Interviewer: The target is a RidA family protein from the SAR202 cluster bacterium AD-804-J14_MRT_500m: MPVERINPKGMADPTGIVHIVRDKNTAYISGQVGRKPDGTLAGMDIRTQTQQVFENLKLALAAVHAGFGDITKTTIYLTDRTDLEGFRDVRNQYLTGELPASTLAFVLGLADPDMKVEVEATVAIPG

The starting binder is a nanobody, numbered sequentially rather than by an antibody scheme: QVQLQESGGGLVQAGGSLRLSCAAAGRTSDINPMGWFRQAPGKEREFVGTMVLATGDTYYADSVKGRFIISRDNAKNTVYLQMNSLKPEDTAVYYCAATVIDETTNRAKPYWGQGTQVTVSS

Predicted complex (target, then binder):
Amino acid sequence: MPVERINPKGMADPTGIVHIVRDKNTAYISGQVGRKPDGTLAGMDIRTQTQQVFENLKLALAAVHAGFGDITKTTIYLTDRTDLEGFRDVRNQYLTGELPASTLAFVLGLADPDMKVEVEATVAIPG
Amino acid sequence: QVQLQESGGGLVQAGGSLRLSCAAAGRTSDINPMGWFRQAPGKEREFVGTMVLATGDTYYADSVKGRFIISRDNAKNTVYLQMNSLKPEDTAVYYCAATVIDETTNRAKPYWGQGTQVTVSS
Repeated sequence: MPVERINPKGMADPTGIVHIVRDKNTAYISGQVGRKPDGTLAGMDIRTQTQQVFENLKLALAAVHAGFGDITKTTIYLTDRTDLEGFRDVRNQYLTGELPASTLAFVLGLADPDMKVEVEATVAIPG
Repeated sequence: QVQLQESGGGLVQAGGSLRLSCAAAGRTSDINPMGWFRQAPGKEREFVGTMVLATGDTYYADSVKGRFIISRDNAKNTVYLQMNSLKPEDTAVYYCAATVIDETTNRAKPYWGQGTQVTVSS
């Protein structure tokens, strides 16, 4: 089965990468940030940006016939230690049922200085 | 709780067209996405294309991009695969797939049709 590279139209246009690479039954979803489909940030606060991150992940999962419980690993980057509670409150509304392995780290910044959160996911696509 | 029925397969000459249909029945309100896969003899099942029903967005395998078009009829819970410029290498059994998210696990549950044969003669 050939490797598939997917950019769903309902996601912001990526620069120099694709949103999804599917290799057989594994999908790699590029780090999602709080950008709406038009490329603008959904808001300036952690909760609004995290909500948009998970809506972007939801669309990417649907594109590969998967759900949030099919995520095997998340990698999470935050830029502000005070945002941890707000991030977790929103994440826990989406990541229910079967939960992924996870890394969470605080970084000096993301690609845009107003971005507060980025989440990368690896997915085991059900057969 | 979801049943899928493909139709529209058959024999066609190279360069020709066919339109496949996939009608969904049962608990259809939670389906997202719907798509098409195919399996040629002696090969693994391969992705053809899918539609994210929530947005209408479509995407396709490179081997069919520009030749195959997925569309839908929302009133009938039906997706279509318009196959144009058919080649002998498109010969396969074509399967419709529908996905429903299990509310307890959040895992996708796939539903498959029985398949419909497409044969492209040279």

Where does it sit?

Designer: Its CDR1 and CDR2 cover the target's helical L59, A62 and A63, while binder T50 and T99 hydrogen-bond to H65 in the adjoining target loop. CDR3 also reaches target F68 to D70 and the stretch from Y94 to E98. All structures and binding effects here are computed, and none has been tested experimentally.

Interviewer: Tell me what E103->G does to affinity for the target.

Designer: It leaves predicted affinity about unchanged. Neither residue at this CDR3 position holds a steady target contact, though binder N106 loses its hydrogen bond to the target's Y94 backbone. The starting design remains the parent, the best design so far.

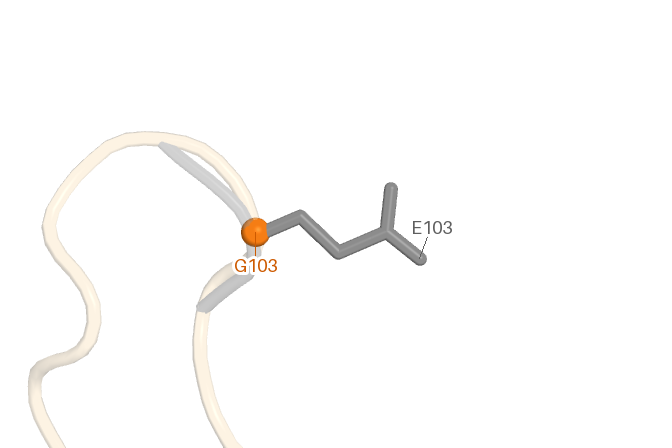
E103->G has no target residue near enough to draw; close-ups show old side chains in gray, new ones in orange and target residues in blue. Only one of the repeated predictions is pictured each time, with dashes for its possible hydrogen bonds; a bond that most other predictions lack is treated as absent in the text.

Interviewer: How do T99->Q and P110->A together alter the interaction?

Designer: The modeled interaction is greatly diminished, so both CDR3 swaps are dropped. Glutamine still rests against target H65 but lacks threonine's hydrogen bond, and alanine gives up proline's faint contact with target P126 and G127. Packing on target A62 and P126 also thins elsewhere. The missing bond is a plausible cause, but this variant cannot separate the swaps.

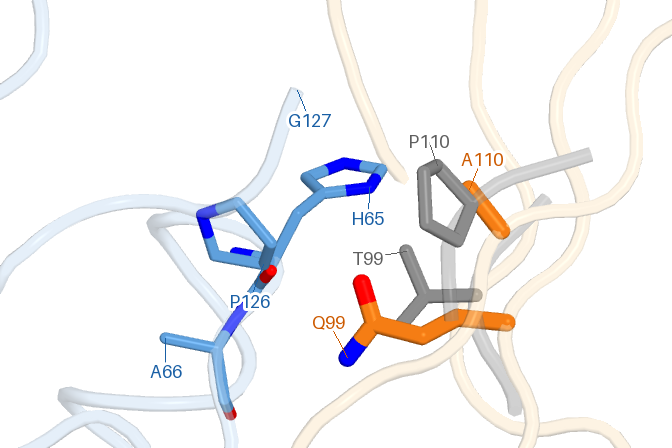
T99->Q and P110->A are shown with target H65, A66, P126 and G127.

Interviewer: Will T104->R with N106->Q let the binder engage more strongly?

Designer: Yes, more strongly by prediction, and this variant becomes the parent. In CDR3, arginine only grazes the target, much as threonine does. Glutamine keeps asparagine's hydrogen bonds to target F68, G69, Y94 and T96. Longer by a methylene, it also bonds to the G97 backbone and packs against F68, T96 and G97. That closer fit may help, though the gain belongs to the pair.

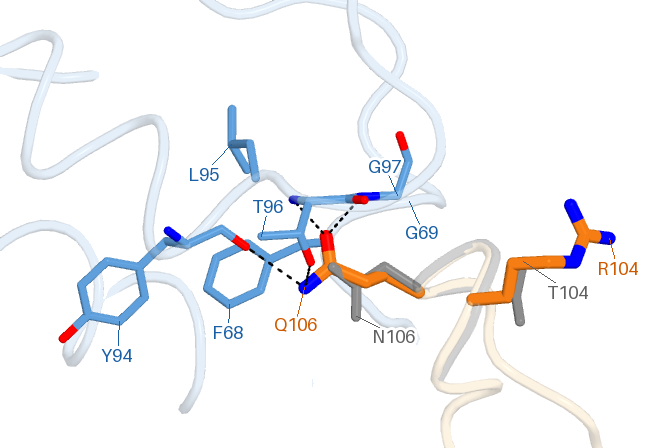
T104->R and N106->Q are shown with target F68, G69 and Y94 through G97.

Interviewer: Is the N32->Y variant a stronger or weaker binder than the parent?

Designer: Weaker in the model, so asparagine stays. This CDR1 residue goes from brushing target A62 to packing against it and hydrogen-bonding to the target's K58 backbone. Meanwhile, binder F47 loses contact with target E4. Accommodating the ring may cost more elsewhere than it earns locally.

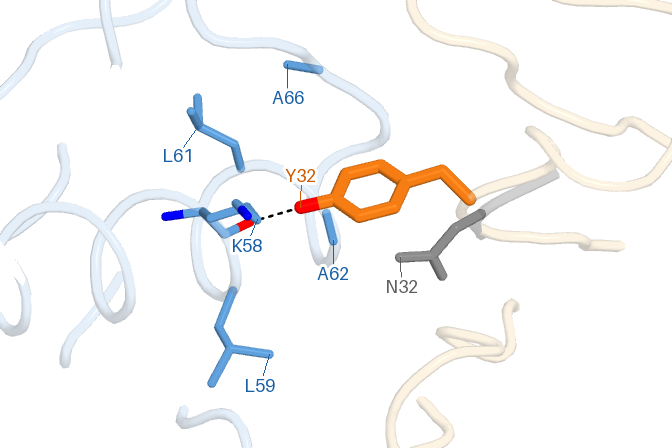
N32->Y is shown with target K58, L59, L61, A62 and A66.

Interviewer: What does P110->T do to affinity?

Designer: It raises predicted affinity and is carried forward. In the parent, this CDR3 proline has no lasting target contact. Threonine just reaches target H65, while binder T50 stops packing on that histidine. These contacts don't explain the gain.

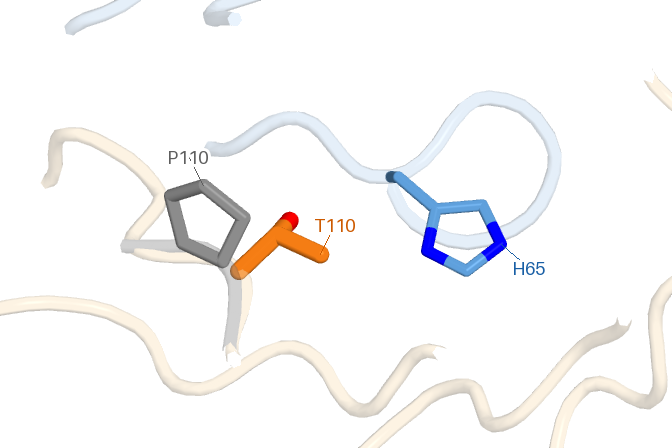
P110->T is shown with target H65.

Interviewer: State how Y59->I alters the interaction.

Designer: The computed interaction is enhanced, and the swap joins the parent. The CDR2 tyrosine lies against target I6 and A63 and hydrogen-bonds to the A63 backbone. Isoleucine forfeits that bond but keeps the packing and adds target P8. Binder F47 also gains target R22, and binder T50 settles against H65 again. A compact, branched hydrocarbon seems to suit this nonpolar patch.

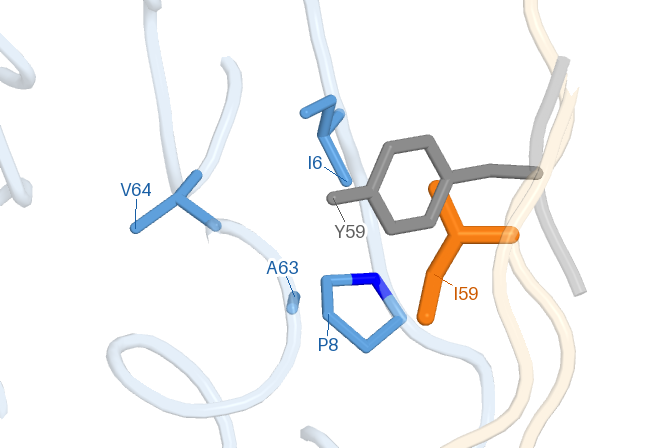
Y59->I is shown with target I6, P8, A63 and V64.

Interviewer: Will G35->Q with A97->L make the binder hold more strongly?

Designer: No, it is expected to hold far less strongly, and neither is kept. Glutamine in CDR1 only skims target H65, as glycine does, while leucine in CDR3 loses alanine's light touch there. Binder I101 gains target A66 and G67, but binder P33, F47 and T50 lose A62, R22 and A63, respectively. The added bulk may shift how the binder sits.

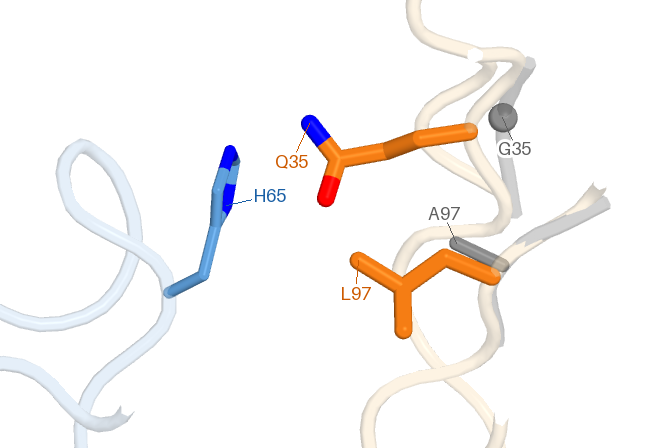
G35->Q and A97->L are shown with target H65, with the old binder overlaid on the new pose.

Interviewer: Is a variant with T50->I and R104->Y stronger or weaker than the parent?

Designer: Far weaker, by prediction, so the parent stands. Isoleucine preserves the CDR2 threonine's packing on target A63 and H65 but has no hydroxyl to bond with the histidine. Tyrosine, like arginine, hardly meets target T96 and G97, and binder F47 loses target R22. I suspect the lost hydrogen bond, though either swap could contribute.

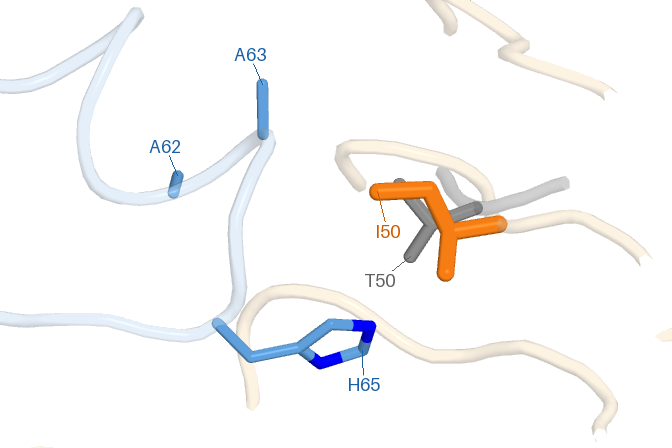
T50->I is shown with target A62, A63 and H65.

Interviewer: Tell me what T50->G alone does to affinity.

Designer: It lowers predicted affinity sharply and is discarded. Glycine loses both the hydrogen bond to target H65 and the packing on A63 and H65. Binder F47 and V52 also come away from target R22 and L59. This isolates position 50, where threonine probably serves both to fill space and to offer a polar partner.

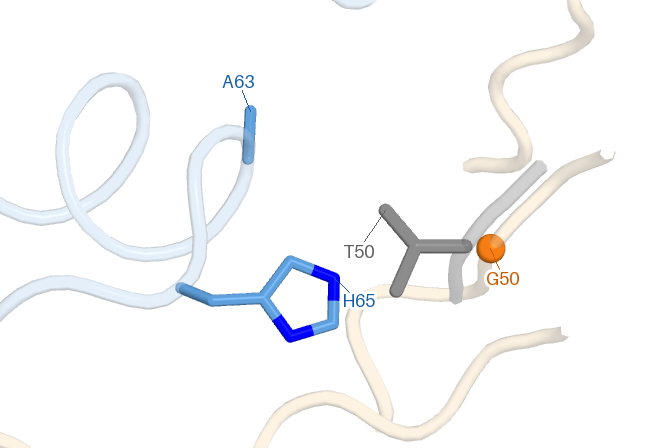
T50->G is shown with target A63 and H65.

Interviewer: How does A97->M alter the interaction?

Designer: It greatly diminishes the modeled interaction, so alanine stays. Methionine presses against target H65, which alanine only brushes. Around it, binder V52 moves from target L59 to A63, binder T55 picks up target L59, and binder T50 and F47 lose A63 and R22. As with leucine here, a larger side chain may be displacing its neighbors.

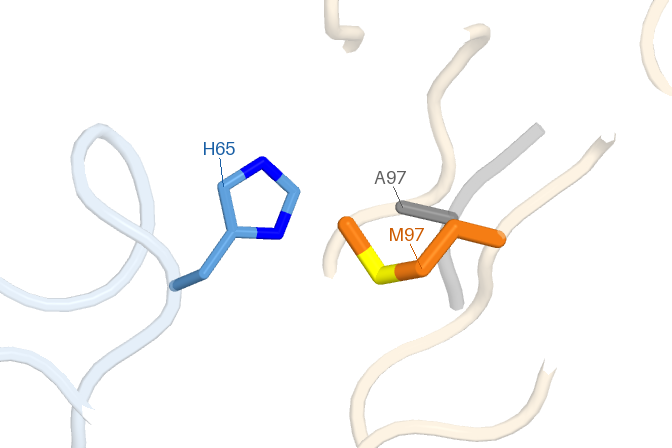
A97->M is shown with target H65.

Interviewer: Will D57->Q with I59->L let the binder engage more strongly?

Designer: No, far less strongly in the prediction, and both CDR2 swaps are dropped. Aspartate hydrogen-bonds to the backbone of target K9 and G10, whereas glutamine merely grazes target G10 and L59. The binder's new leucine keeps target P8 and A63 but loses I6. In the framework, F47 trades target R22 for I6, E44 meets target M1, and E46 comes near the similarly negative target E4. Lost bonds, altered shape and repulsion could all contribute.

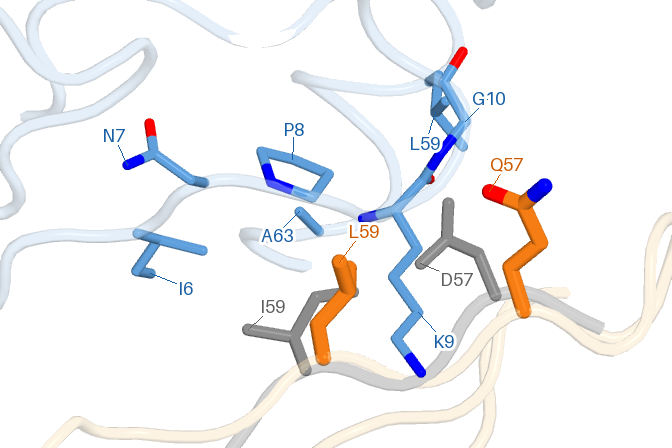
D57->Q and I59->L are shown with target I6 through G10, L59 and A63.

Interviewer: Is the T99->L variant stronger or weaker than the parent?

Designer: Much weaker, as modeled, so threonine stays. Leucine lies against target H65 without hydrogen-bonding to it. Binder T50 and V52 lose target A63 and L59, though binder T55 gains the latter. Glutamine at 99 also misses the bond despite being polar, which suggests that the placement of threonine's hydroxyl matters.

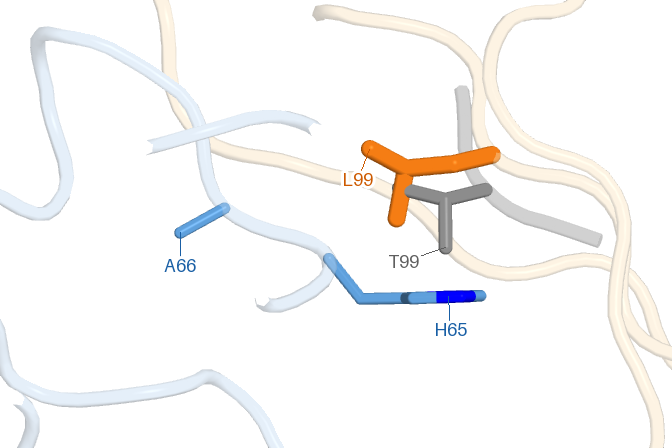
T99->L is shown with target H65 and A66.

Interviewer: What does R104->P do to affinity?

Designer: Predicted affinity stays about the same, and the parent keeps arginine. Both residues only skim target T96 and G97. Binder Q106 loses its hydrogen bonds to the backbone of target Y94 and T96, apparently at little cost.

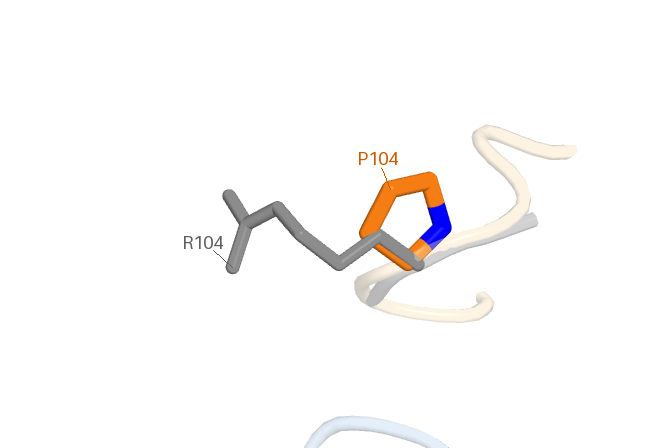
R104->P is shown with no target residue near enough to draw.

Interviewer: State how Q106->G alters the interaction.

Designer: It leaves the computed interaction about unaltered, so the parent stands. Glycine loses the side chain's packing and hydrogen bonds around target F68, Y94, T96 and G97, and binder T50 loses target A63. The backbone-to-backbone bonds with target F68 and G69 survive and may be what counts here. The earlier paired gain therefore cannot simply be credited to glutamine's extra contacts.

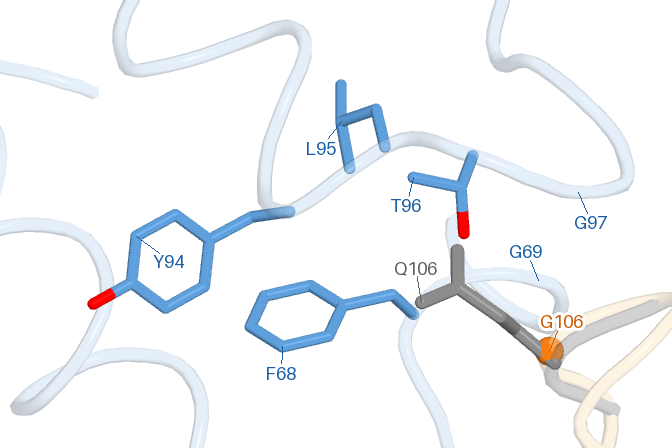
Q106->G is shown with target F68, G69 and Y94 through G97.

Interviewer: Will P33->V with T50->A let the binder engage more strongly?

Designer: No, predicted binding is far weaker, and neither is kept. Valine retains the CDR1 proline's packing on target A62 and H65. Alanine loses threonine's packing and hydrogen bond, leaving only slight contact with H65. Binder D57 also loses its bond to target G10, while binder E44 gains target M1. This fits the other swaps at 50, although valine may share the blame.

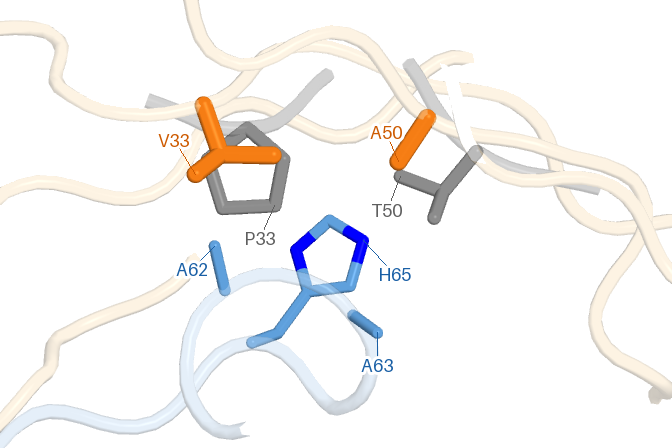
P33->V and T50->A are shown with target A62, A63 and H65.

Interviewer: Which design comes out best?

Designer: The one carrying Y59->I, T104->R, N106->Q and P110->T, which has a confidently modeled interface and is predicted to bind far better than the start: QVQLQESGGGLVQAGGSLRLSCAAAGRTSDINPMGWFRQAPGKEREFVGTMVLATGDTIYADSVKGRFIISRDNAKNTVYLQMNSLKPEDTAVYYCAATVIDERTQRAKTYWGQGTQVTVSS

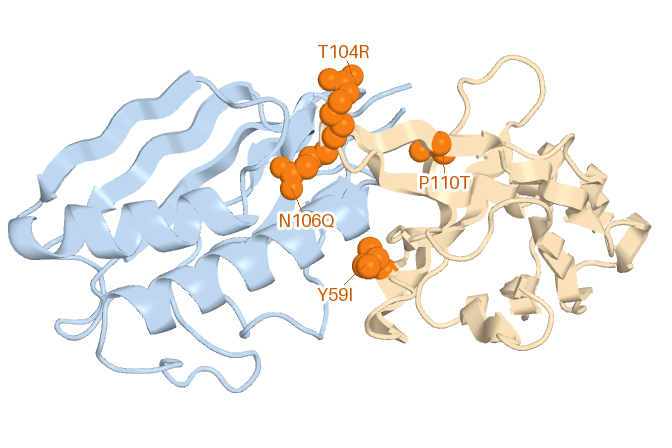
The final complex shows the target in pale blue and the binder in pale orange, with side chains that differ from the start as orange spheres.

Interviewer: What does this target want from a binder?

Designer: The predictions favor small hydrogen-bonding side chains around target H65, namely the binder's threonines at 50 and 99. They favor isoleucine at binder 59 against target I6, P8 and A63, and threonine over proline at 110, for unclear reasons. The best model also retains nonpolar packing from binder P33, F47 and V52, with D57 bonding to the target backbone at K9 and G10.

Along CDR3, the backbone of 105, 106 and 108 hydrogen-bonds to the target, and the positive R107 pairs with target D70 and E98, though no variant tests that charge. The side chains at 104 and 106 appear more negotiable.

The predictions argue against replacing T50 or T99, enlarging A97, or putting tyrosine at 32. Near H65 especially, they favor a side chain that fits and bonds over a larger one that merely adds contact.